Substitutions in a helical minibinder against a Rhodocytophaga DUF3471 protein

The site on the DUF3471 domain-containing protein from Rhodocytophaga posed a problem of mixed chemistry. Its loops and adjoining strands placed aromatic and aliphatic side chains among charges, hydroxyls and exposed backbone, so a binder had to cover nonpolar surface while accommodating the polar groups beside it. All structures and binding effects described here were computed, and are plausible estimates rather than measurements.

Target sequence: MYFPFILILLLTSSFTTSTPTNSFSGLHFFNVADVKEYEGIYSFQEDSPVRKYTITSKDNDLYGEADSYGANKLVKQAEADTFVSTSTYGSTIIFTRDGSTKKVTGLRLIIQGNTLQASRDK

Starting minibinder, 72 residues: MKEEAIAELEELLERLRKFLADVAERLDERIEKVKESGNPEDAKALKIMITFYILIFLDLMKKIAEAAKKIQ

Computed backbone of the complex, before any changes:
Amino acid sequence: MYFPFILILLLTSSFTTSTPTNSFSGLHFFNVADVKEYEGIYSFQEDSPVRKYTITSKDNDLYGEADSYGANKLVKQAEADTFVSTSTYGSTIIFTRDGSTKKVTGLRLIIQGNTLQASRDK
Amino acid sequence: MKEEAIAELEELLERLRKFLADVAERLDERIEKVKESGNPEDAKALKIMITFYILIFLDLMKKIAEAAKKIQ
């Protein structure tokens, strides 16, 4: 039983540019942490000491505000999604993400070993 | 400059007033829950709540003190 092999060479049109090197002249890939992805309102459970935590950004810095009691700058740590508040008492903020979409969905607020979990509202 | 520092103090005082009203309301609610349930977890939650409010109060006081220095 014999099956001939037919090699079909298709000449495809090329859409290559005239400059095949790393040719994005004047473009710069910026490795910038995009702090805007953390922005939002996060709600704690009803029995928590605070009801909301608001994350805002300005000039690539993050700010966190418990309820309406005043915003404090958040300082990025080496650990992923981890920040420390510049408040007098200090606190650690760890953002949480959905495992499949990788979108920020919540945060943990840690003060003196006490952890409060908040979910992103929108 | 004097007007800016005073405006900052006025804003911080308004935040303090709102904080104290919230604390009073929320502590009253939690205290009643502890009395009604006798549940150790409700008592633990009250202690944590008081700790958070003390820390937030001290942070507000520090901000007020810093703003007051700008008047001089």

The binder met the target with two helices. Each mutant was made from, and compared with, the current lead, which was initially the starting design. All substitutions were in the binder.

(1) Arginine 15 to isoleucine, with tyrosine 53 to alanine, left predicted affinity about the same. On helix 1, Arg15 had formed a salt bridge with target Glu65 and a hydrogen bond to the Ser68 backbone, whereas Ile15 rested against target Tyr69. On helix 2, Ala53 gave up the tyrosine's hold on target Pro49. New nonpolar contact may have offset these losses. Neither substitution was kept.

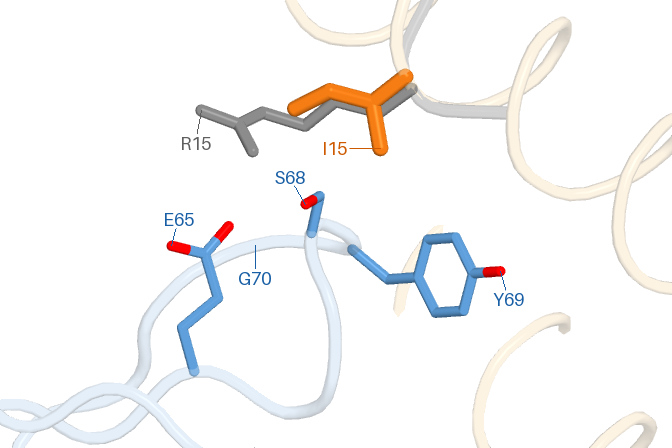
Arginine 15 to isoleucine, with the old side chain in gray, the new one in orange, and target Glu65, Ser68, Tyr69 and Gly70 in blue. The close-ups each come from a single predicted structure, whose polar contacts are dashed; the discussion ignores those that don't recur across predictions.

(2) The mutant combining phenylalanine 19 to valine and lysine 63 to tyrosine was predicted to bind worse and was dropped. In the current lead, Phe19 lay against target Tyr69 and Lys63 donated a hydrogen bond to target Asn72. The mutant could not be placed reliably on the target, so loss of either interaction remained only a possible explanation.

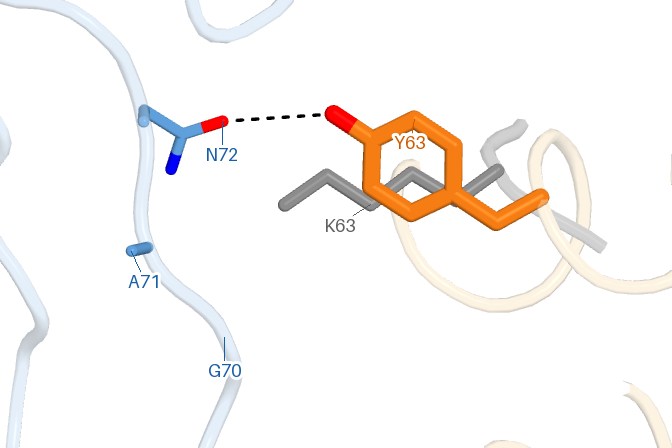
Lysine 63 to tyrosine, near target Gly70, Ala71 and Asn72.

(3) Alanine 45 to isoleucine had an essentially neutral predicted effect and was not retained. Ala45 had made no consistent contact, and the longer side chain only grazed target Asp47. Elsewhere, binder Arg15 lost its polar links to target Glu65 and Ser68, and binder Arg30 lost its hydrogen bond to the target Asp47 backbone.

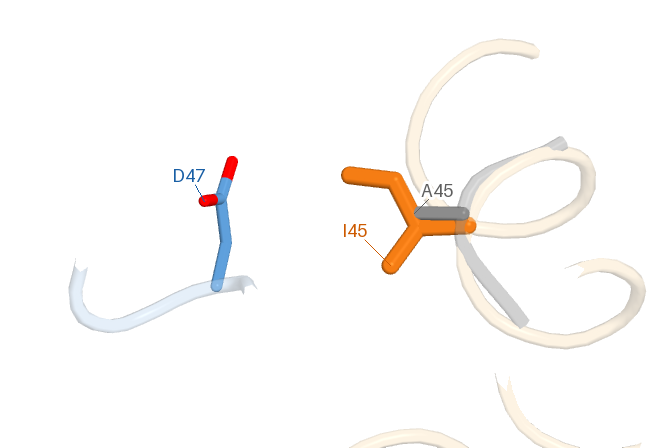
Alanine 45 to isoleucine, beside target Asp47.

(4) With aspartate 22 to threonine, predicted affinity was lower, and the current lead stood. Asp22 had both touched target Tyr69 and formed a hydrogen bond with it, while Thr22 scarcely reached that residue. Binder Arg15 also lost its polar contacts, and binder Ile56 parted from target Tyr89. A carboxylate is a good acceptor for a tyrosine hydroxyl, and the shorter reach of threonine probably could not reproduce that arrangement.

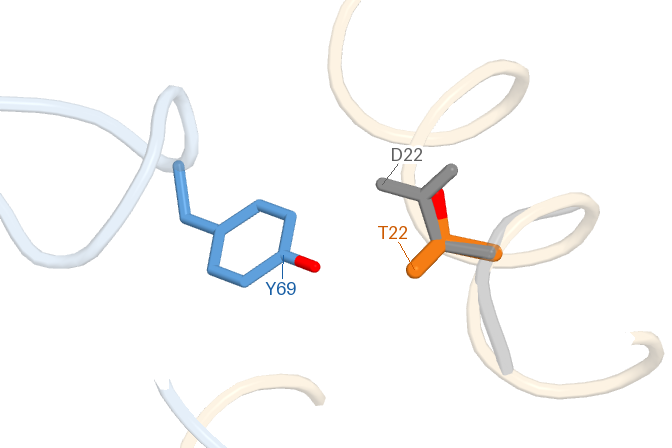
Aspartate 22 to threonine at target Tyr69, with the old binder superimposed on the new pose.

(5) Methionine 49 to leucine, tyrosine 53 to alanine and aspartate 59 to asparagine together had a strongly negative predicted effect and were discarded. Binder Met49 and Tyr53 had flanked target Pro49. Binder Asp59 had nestled against target Ser87, Thr88 and Tyr89, hydrogen-bonding to both the side chain and backbone of Thr88. No dependable binding geometry emerged for the mutant. Because Ala53 had been tolerated in mutant 1, suspicion fell on the other substitutions or on the combination.

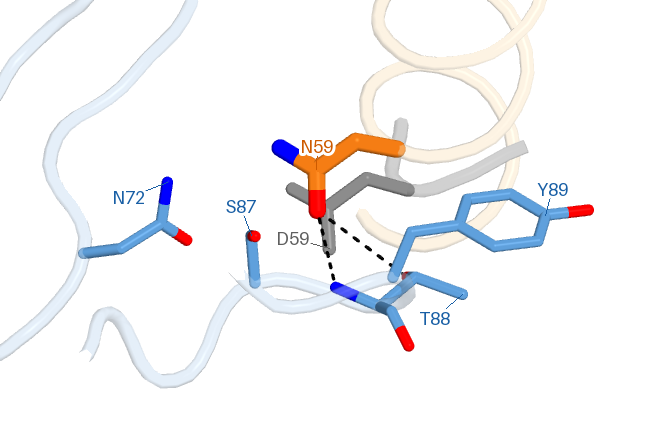
Aspartate 59 to asparagine, with target Asn72, Ser87, Thr88 and Tyr89.

(6) A mutant carrying arginine 26 to lysine, tyrosine 53 to arginine and aspartate 59 to glycine was predicted to bind far more weakly and was set aside. Arg26 had paired with target Asp67 and donated a hydrogen bond to the Pro49 backbone, despite lying close to the like charge of target Arg51. The mutant's placement was uncertain. Extra positive charge near target Arg51 and removal of the carboxylate that held target Thr88 were both plausible costs.

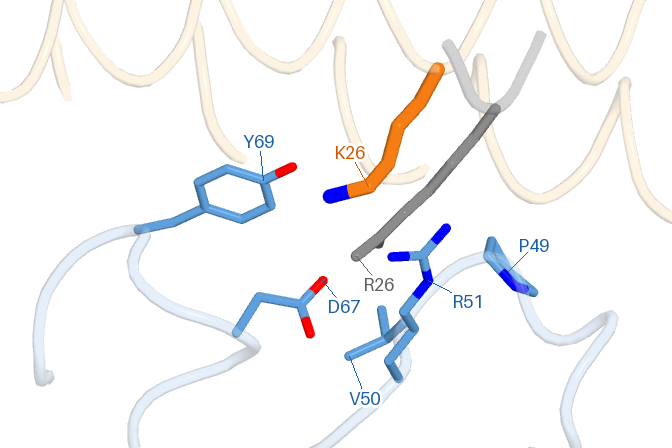
Arginine 26 to lysine, among target Pro49, Arg51, Asp67 and Tyr69.

(7) Isoleucine 56 to phenylalanine was predicted to bind better, and this mutant became the current lead. Ile56 had contacted target Tyr69 and Tyr89. The ring kept both partners and extended to target Val50, Ala66 and Ile111. Fuller coverage of this hydrophobic patch apparently outweighed the accompanying loss of contact between binder Tyr53 and target Pro49.

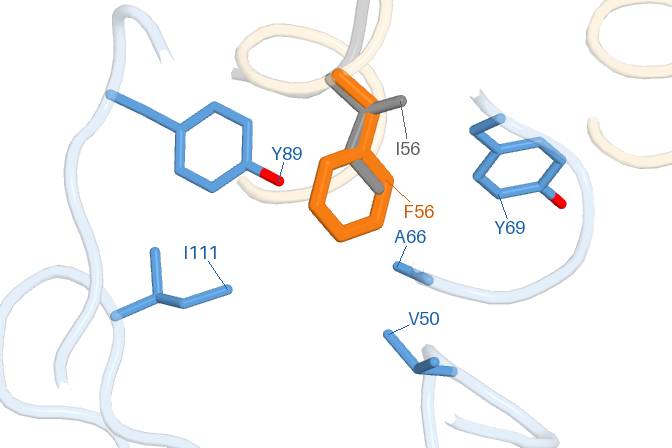
Isoleucine 56 to phenylalanine, with target Val50, Ala66, Tyr69, Tyr89 and Ile111.

(8) For phenylalanine 19 to valine with aspartate 22 to lysine, the predicted effect was negative, and neither was kept. Val19 still met target Tyr69 and also touched Ser68, while binder Phe57 gained contact with the same tyrosine. Lys22, however, had no stable partner. Loss of the aspartate's hydrogen bond to target Tyr69 echoed mutant 4, although the valine may have contributed.

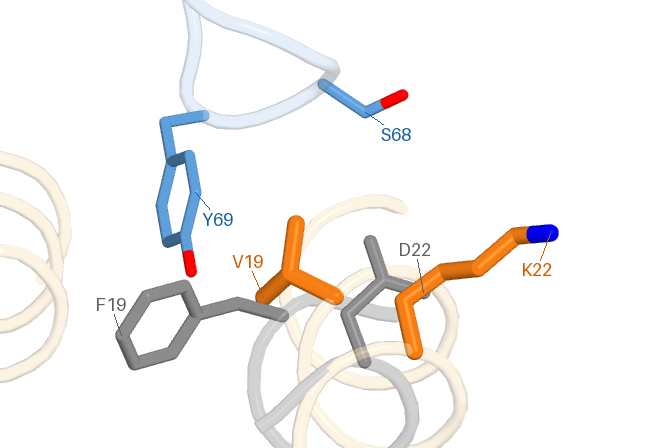
Phenylalanine 19 to valine and aspartate 22 to lysine, near target Ser68 and Tyr69.

(9) Aspartate 22 to leucine plus aspartate 59 to glutamate gave much lower predicted affinity, leaving the current lead in place. Leu22 stayed against target Tyr69 but could not hydrogen-bond to it. Asp59 had been bonded to target Asn72 and Thr88 in the current lead, whereas Glu59 merely leaned on target Ser87 and Tyr89. The salt bridge of binder Arg15 also disappeared. Conserving the charge at position 59 thus did not conserve its hydrogen bonds, probably because the extra methylene displaced the carboxylate.

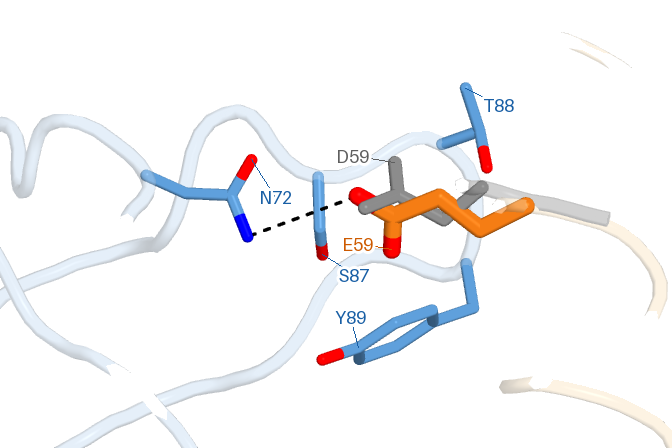
Aspartate 59 to glutamate, with target Asn72, Ser87, Thr88 and Tyr89.

(10) Lysine 18 to leucine and lysine 33 to leucine made no appreciable difference to predicted binding and were not carried forward. Position 18 only brushed target Ser68 with either side chain, and Leu33 lost the lysine's marginal contact with target Asp47. Both positions seemed too peripheral for added hydrophobicity to matter.

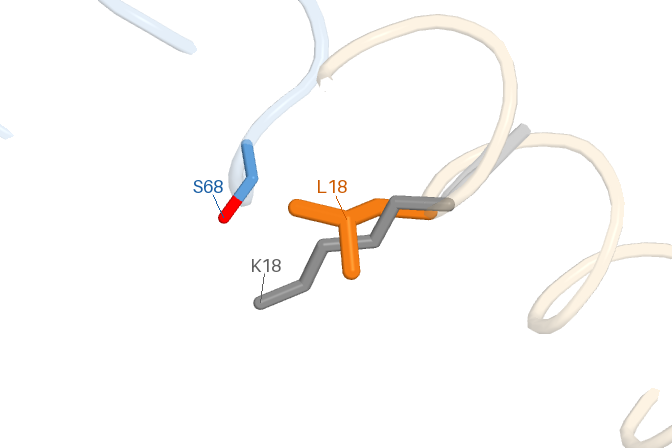
Lysine 18 to leucine, beside target Ser68.

(11) Phenylalanine 52 to valine, together with the reversion of phenylalanine 56 to isoleucine, was predicted to bind more tightly and gave the new current lead. Phe52 had spanned target Pro49, Ile111, Asn114 and Leu116, of which Val52 kept Pro49 and Ile111. Ile56 returned to its narrower footprint on target Tyr69 and Tyr89, and binder Tyr53 regained its contact and backbone hydrogen bond with target Pro49. This mutant differed from the start only by Val52, which therefore accounted for its advantage over that design. The smaller side chain may have let helix 2 seat more comfortably.

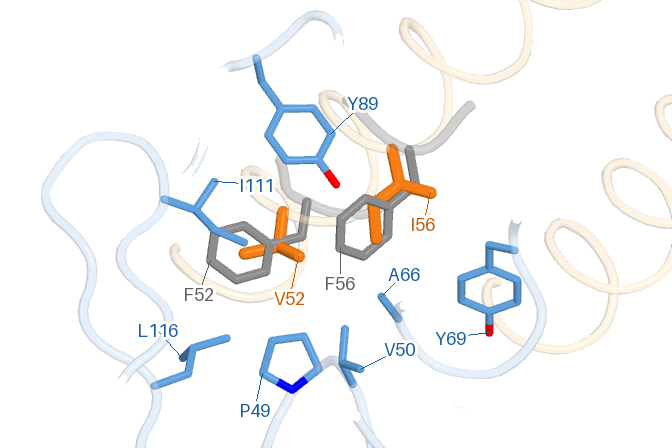
Phenylalanine 56 to isoleucine and phenylalanine 52 to valine, with target Pro49, Tyr69, Tyr89, Ile111 and Leu116.

(12) Arginine 15 to isoleucine with alanine 45 to isoleucine had a positive predicted effect, and both entered the current lead. Position 15 exchanged its salt bridge to target Glu65 for nonpolar contact with target Tyr69. Ile45 settled against target Asp47, which alanine had not engaged, while binder Arg30 lost its backbone hydrogen bond there. Each substitution had appeared earlier in a neutral mutant, so the gain may have depended on their pairing, on Val52, or on retaining Tyr53.

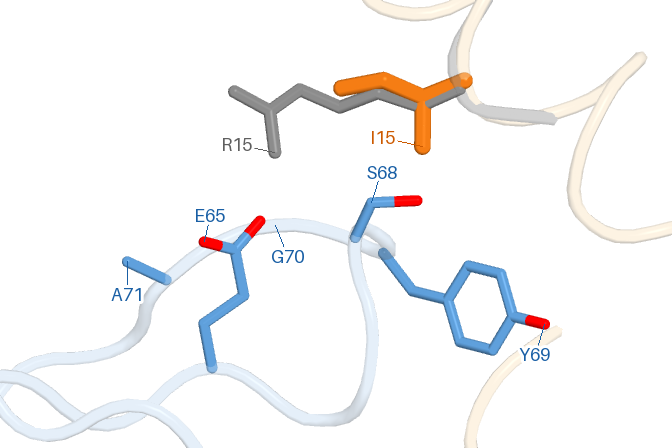
Arginine 15 to isoleucine, near target Glu65, Ser68, Tyr69, Gly70 and Ala71.

(13) After alanine 7 to lysine, predicted affinity was effectively unchanged, as was the current lead. Neither side chain at this helix 1 position made lasting contact with the target, so the added charge presumably faced solvent.

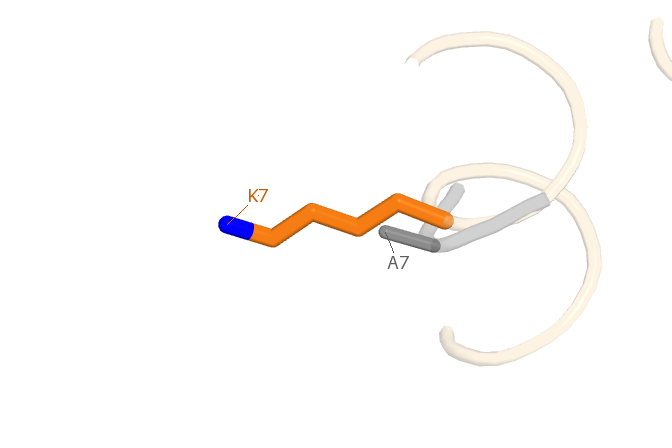
Alanine 7 to lysine, with no target residue near enough to be drawn.

(14) The combination of phenylalanine 19 to valine and tyrosine 53 to leucine was predicted to bind far worse and was rejected. Val19 still touched target Tyr69, and binder Ile56 gained contact with target Tyr89. Leu53, lacking a hydroxyl, lost the hydrogen bond to the target Pro49 backbone and hardly reached that residue. Yet mutants 1 and 7 had tolerated losing this bond, whereas Val19 had also appeared in the unfavorable mutants 2 and 8. Removal of the Phe19 ring was therefore a likely contributor, though not an isolated one.

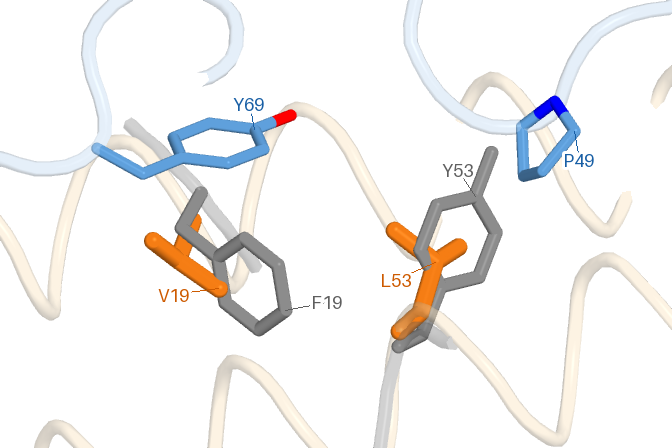
Phenylalanine 19 to valine and tyrosine 53 to leucine, with target Pro49 and Tyr69.

(15) Isoleucine 15 to valine was predicted to bind about as well as the current lead, which kept its isoleucine. Both branched side chains lay against target Tyr69, suggesting that the additional carbon contributed little.

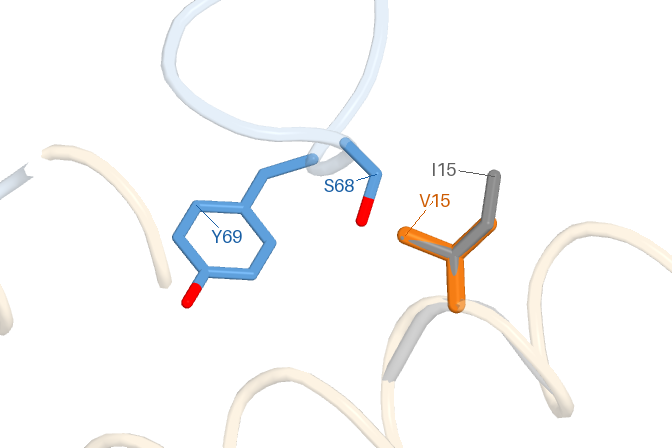
Isoleucine 15 to valine near target Ser68 and Tyr69, with the old binder superimposed on the new pose.

(16) The predicted effect of isoleucine 48 to threonine was negligible, and it was not adopted. Thr48 preserved the isoleucine's contact with Asn114 on a target strand. This polar neighbor seemed to accept either a hydrocarbon or a hydroxyl-bearing side chain.

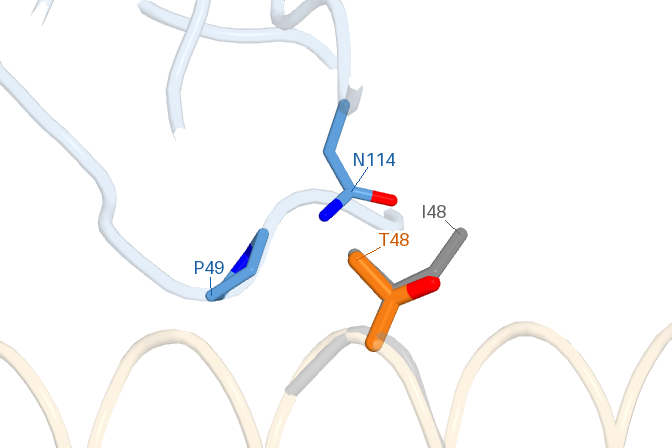
Isoleucine 48 to threonine, with target Pro49 and Asn114.

(17) With isoleucine 48 to leucine, threonine 51 to leucine and leucine 60 to isoleucine, predicted affinity was higher, and the mutant became the current lead. Leu48 kept the contact with target Asn114 and additionally reached target Pro49. Before and after, position 51 only skimmed target Gln112 and Asn114, and position 60 stayed at the fringe of target Tyr69. The new proline contact was the most visible explanation, but the substitutions were not tested separately.

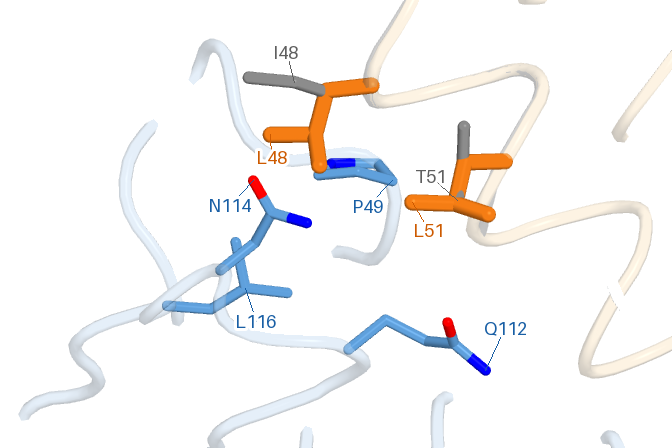
Isoleucine 48 to leucine and threonine 51 to leucine near target Pro49, Gln112, Asn114 and Leu116, with the old binder superimposed on the new pose.

(18) Isoleucine 56 to phenylalanine, lysine 62 to alanine and isoleucine 71 to leucine left predicted binding about level and were not kept. Phe56 again reached beyond target Tyr69 to Val50, Ala66, Tyr89 and Ile111. Ala62 largely gave up the lysine's contact with target Thr88, binder Asp59 lost its hydrogen bond to target Asn72, and binder position 71 remained outside the interface. Gains and losses may have cancelled, or the ring may have offered less alongside Val52.

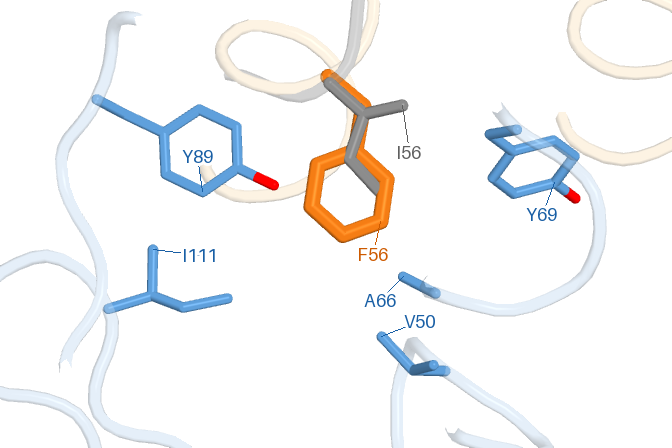
Isoleucine 56 to phenylalanine, among target Val50, Ala66, Tyr69, Tyr89 and Ile111.

(19) Aspartate 22 to tryptophan with aspartate 59 to tyrosine was predicted to bind much more weakly and was discarded. Bulky rings replaced the small carboxylates that had bonded to target Tyr69, Asn72 and Thr88. The resulting complex was too uncertain for its contacts to be read, but lost hydrogen bonds and crowding were reasonable suspects.

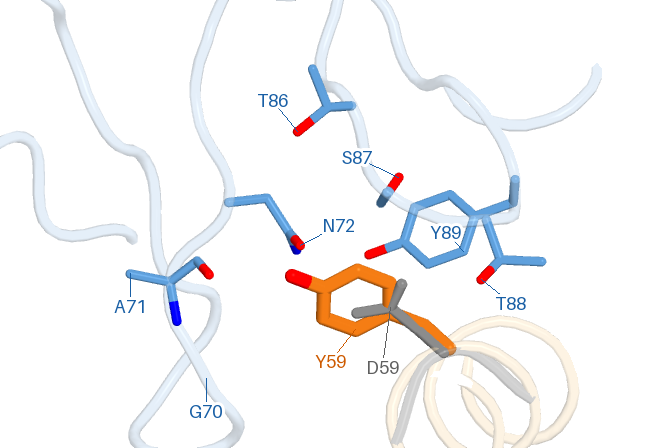
Aspartate 59 to tyrosine near target Asn72, Ser87, Thr88 and Tyr89, with the mutant superimposed on the earlier design's pose.

The best design overall was mutant 17, which had a confidently modelled interface and was predicted to bind far better than the start. It differed from the start by Ile15, Ile45, Leu48, Leu51, Val52 and Ile60.

Final sequence: MKEEAIAELEELLEILRKFLADVAERLDERIEKVKESGNPEDAKILKLMILVYILIFLDIMKKIAEAAKKIQ

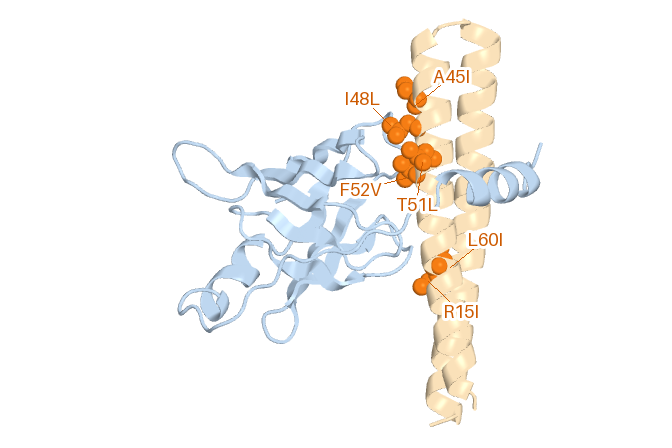
The whole final complex, with the target in pale blue, the binder in pale orange and the side chains that differ from the start as orange spheres.

The predictions favored a binder with short polar anchors set among hydrophobic contacts. Binder Asp22 hydrogen-bonded to target Tyr69, and replacing it alone with threonine lowered predicted affinity. Binder Asp59 held target Asn72 and Thr88, and every mutant lacking it was predicted to bind far worse, although each carried other substitutions. Further polar links ran from binder Arg26 to target Asp67, from binder Arg26 and Tyr53 to the target Pro49 backbone, and from binder Lys63 to target Ala71 and Asn72. Their individual worth was not established.

Around target Tyr69, the predictions favored an aromatic ring at binder position 19, isoleucine or valine at 15, and isoleucine or phenylalanine at 56. Across target Pro49 and Ile111, they favored compact valine over phenylalanine at binder position 52, accompanied by Leu48, Met49 and Leu55, with Ile45 beside target Asp47. Binder positions 7, 18 and 33 showed little influence. The changes to avoid, on these predictions, were shrinking Phe19 to valine and replacing either anchoring aspartate, even with a residue as similar as asparagine or glutamate at position 59.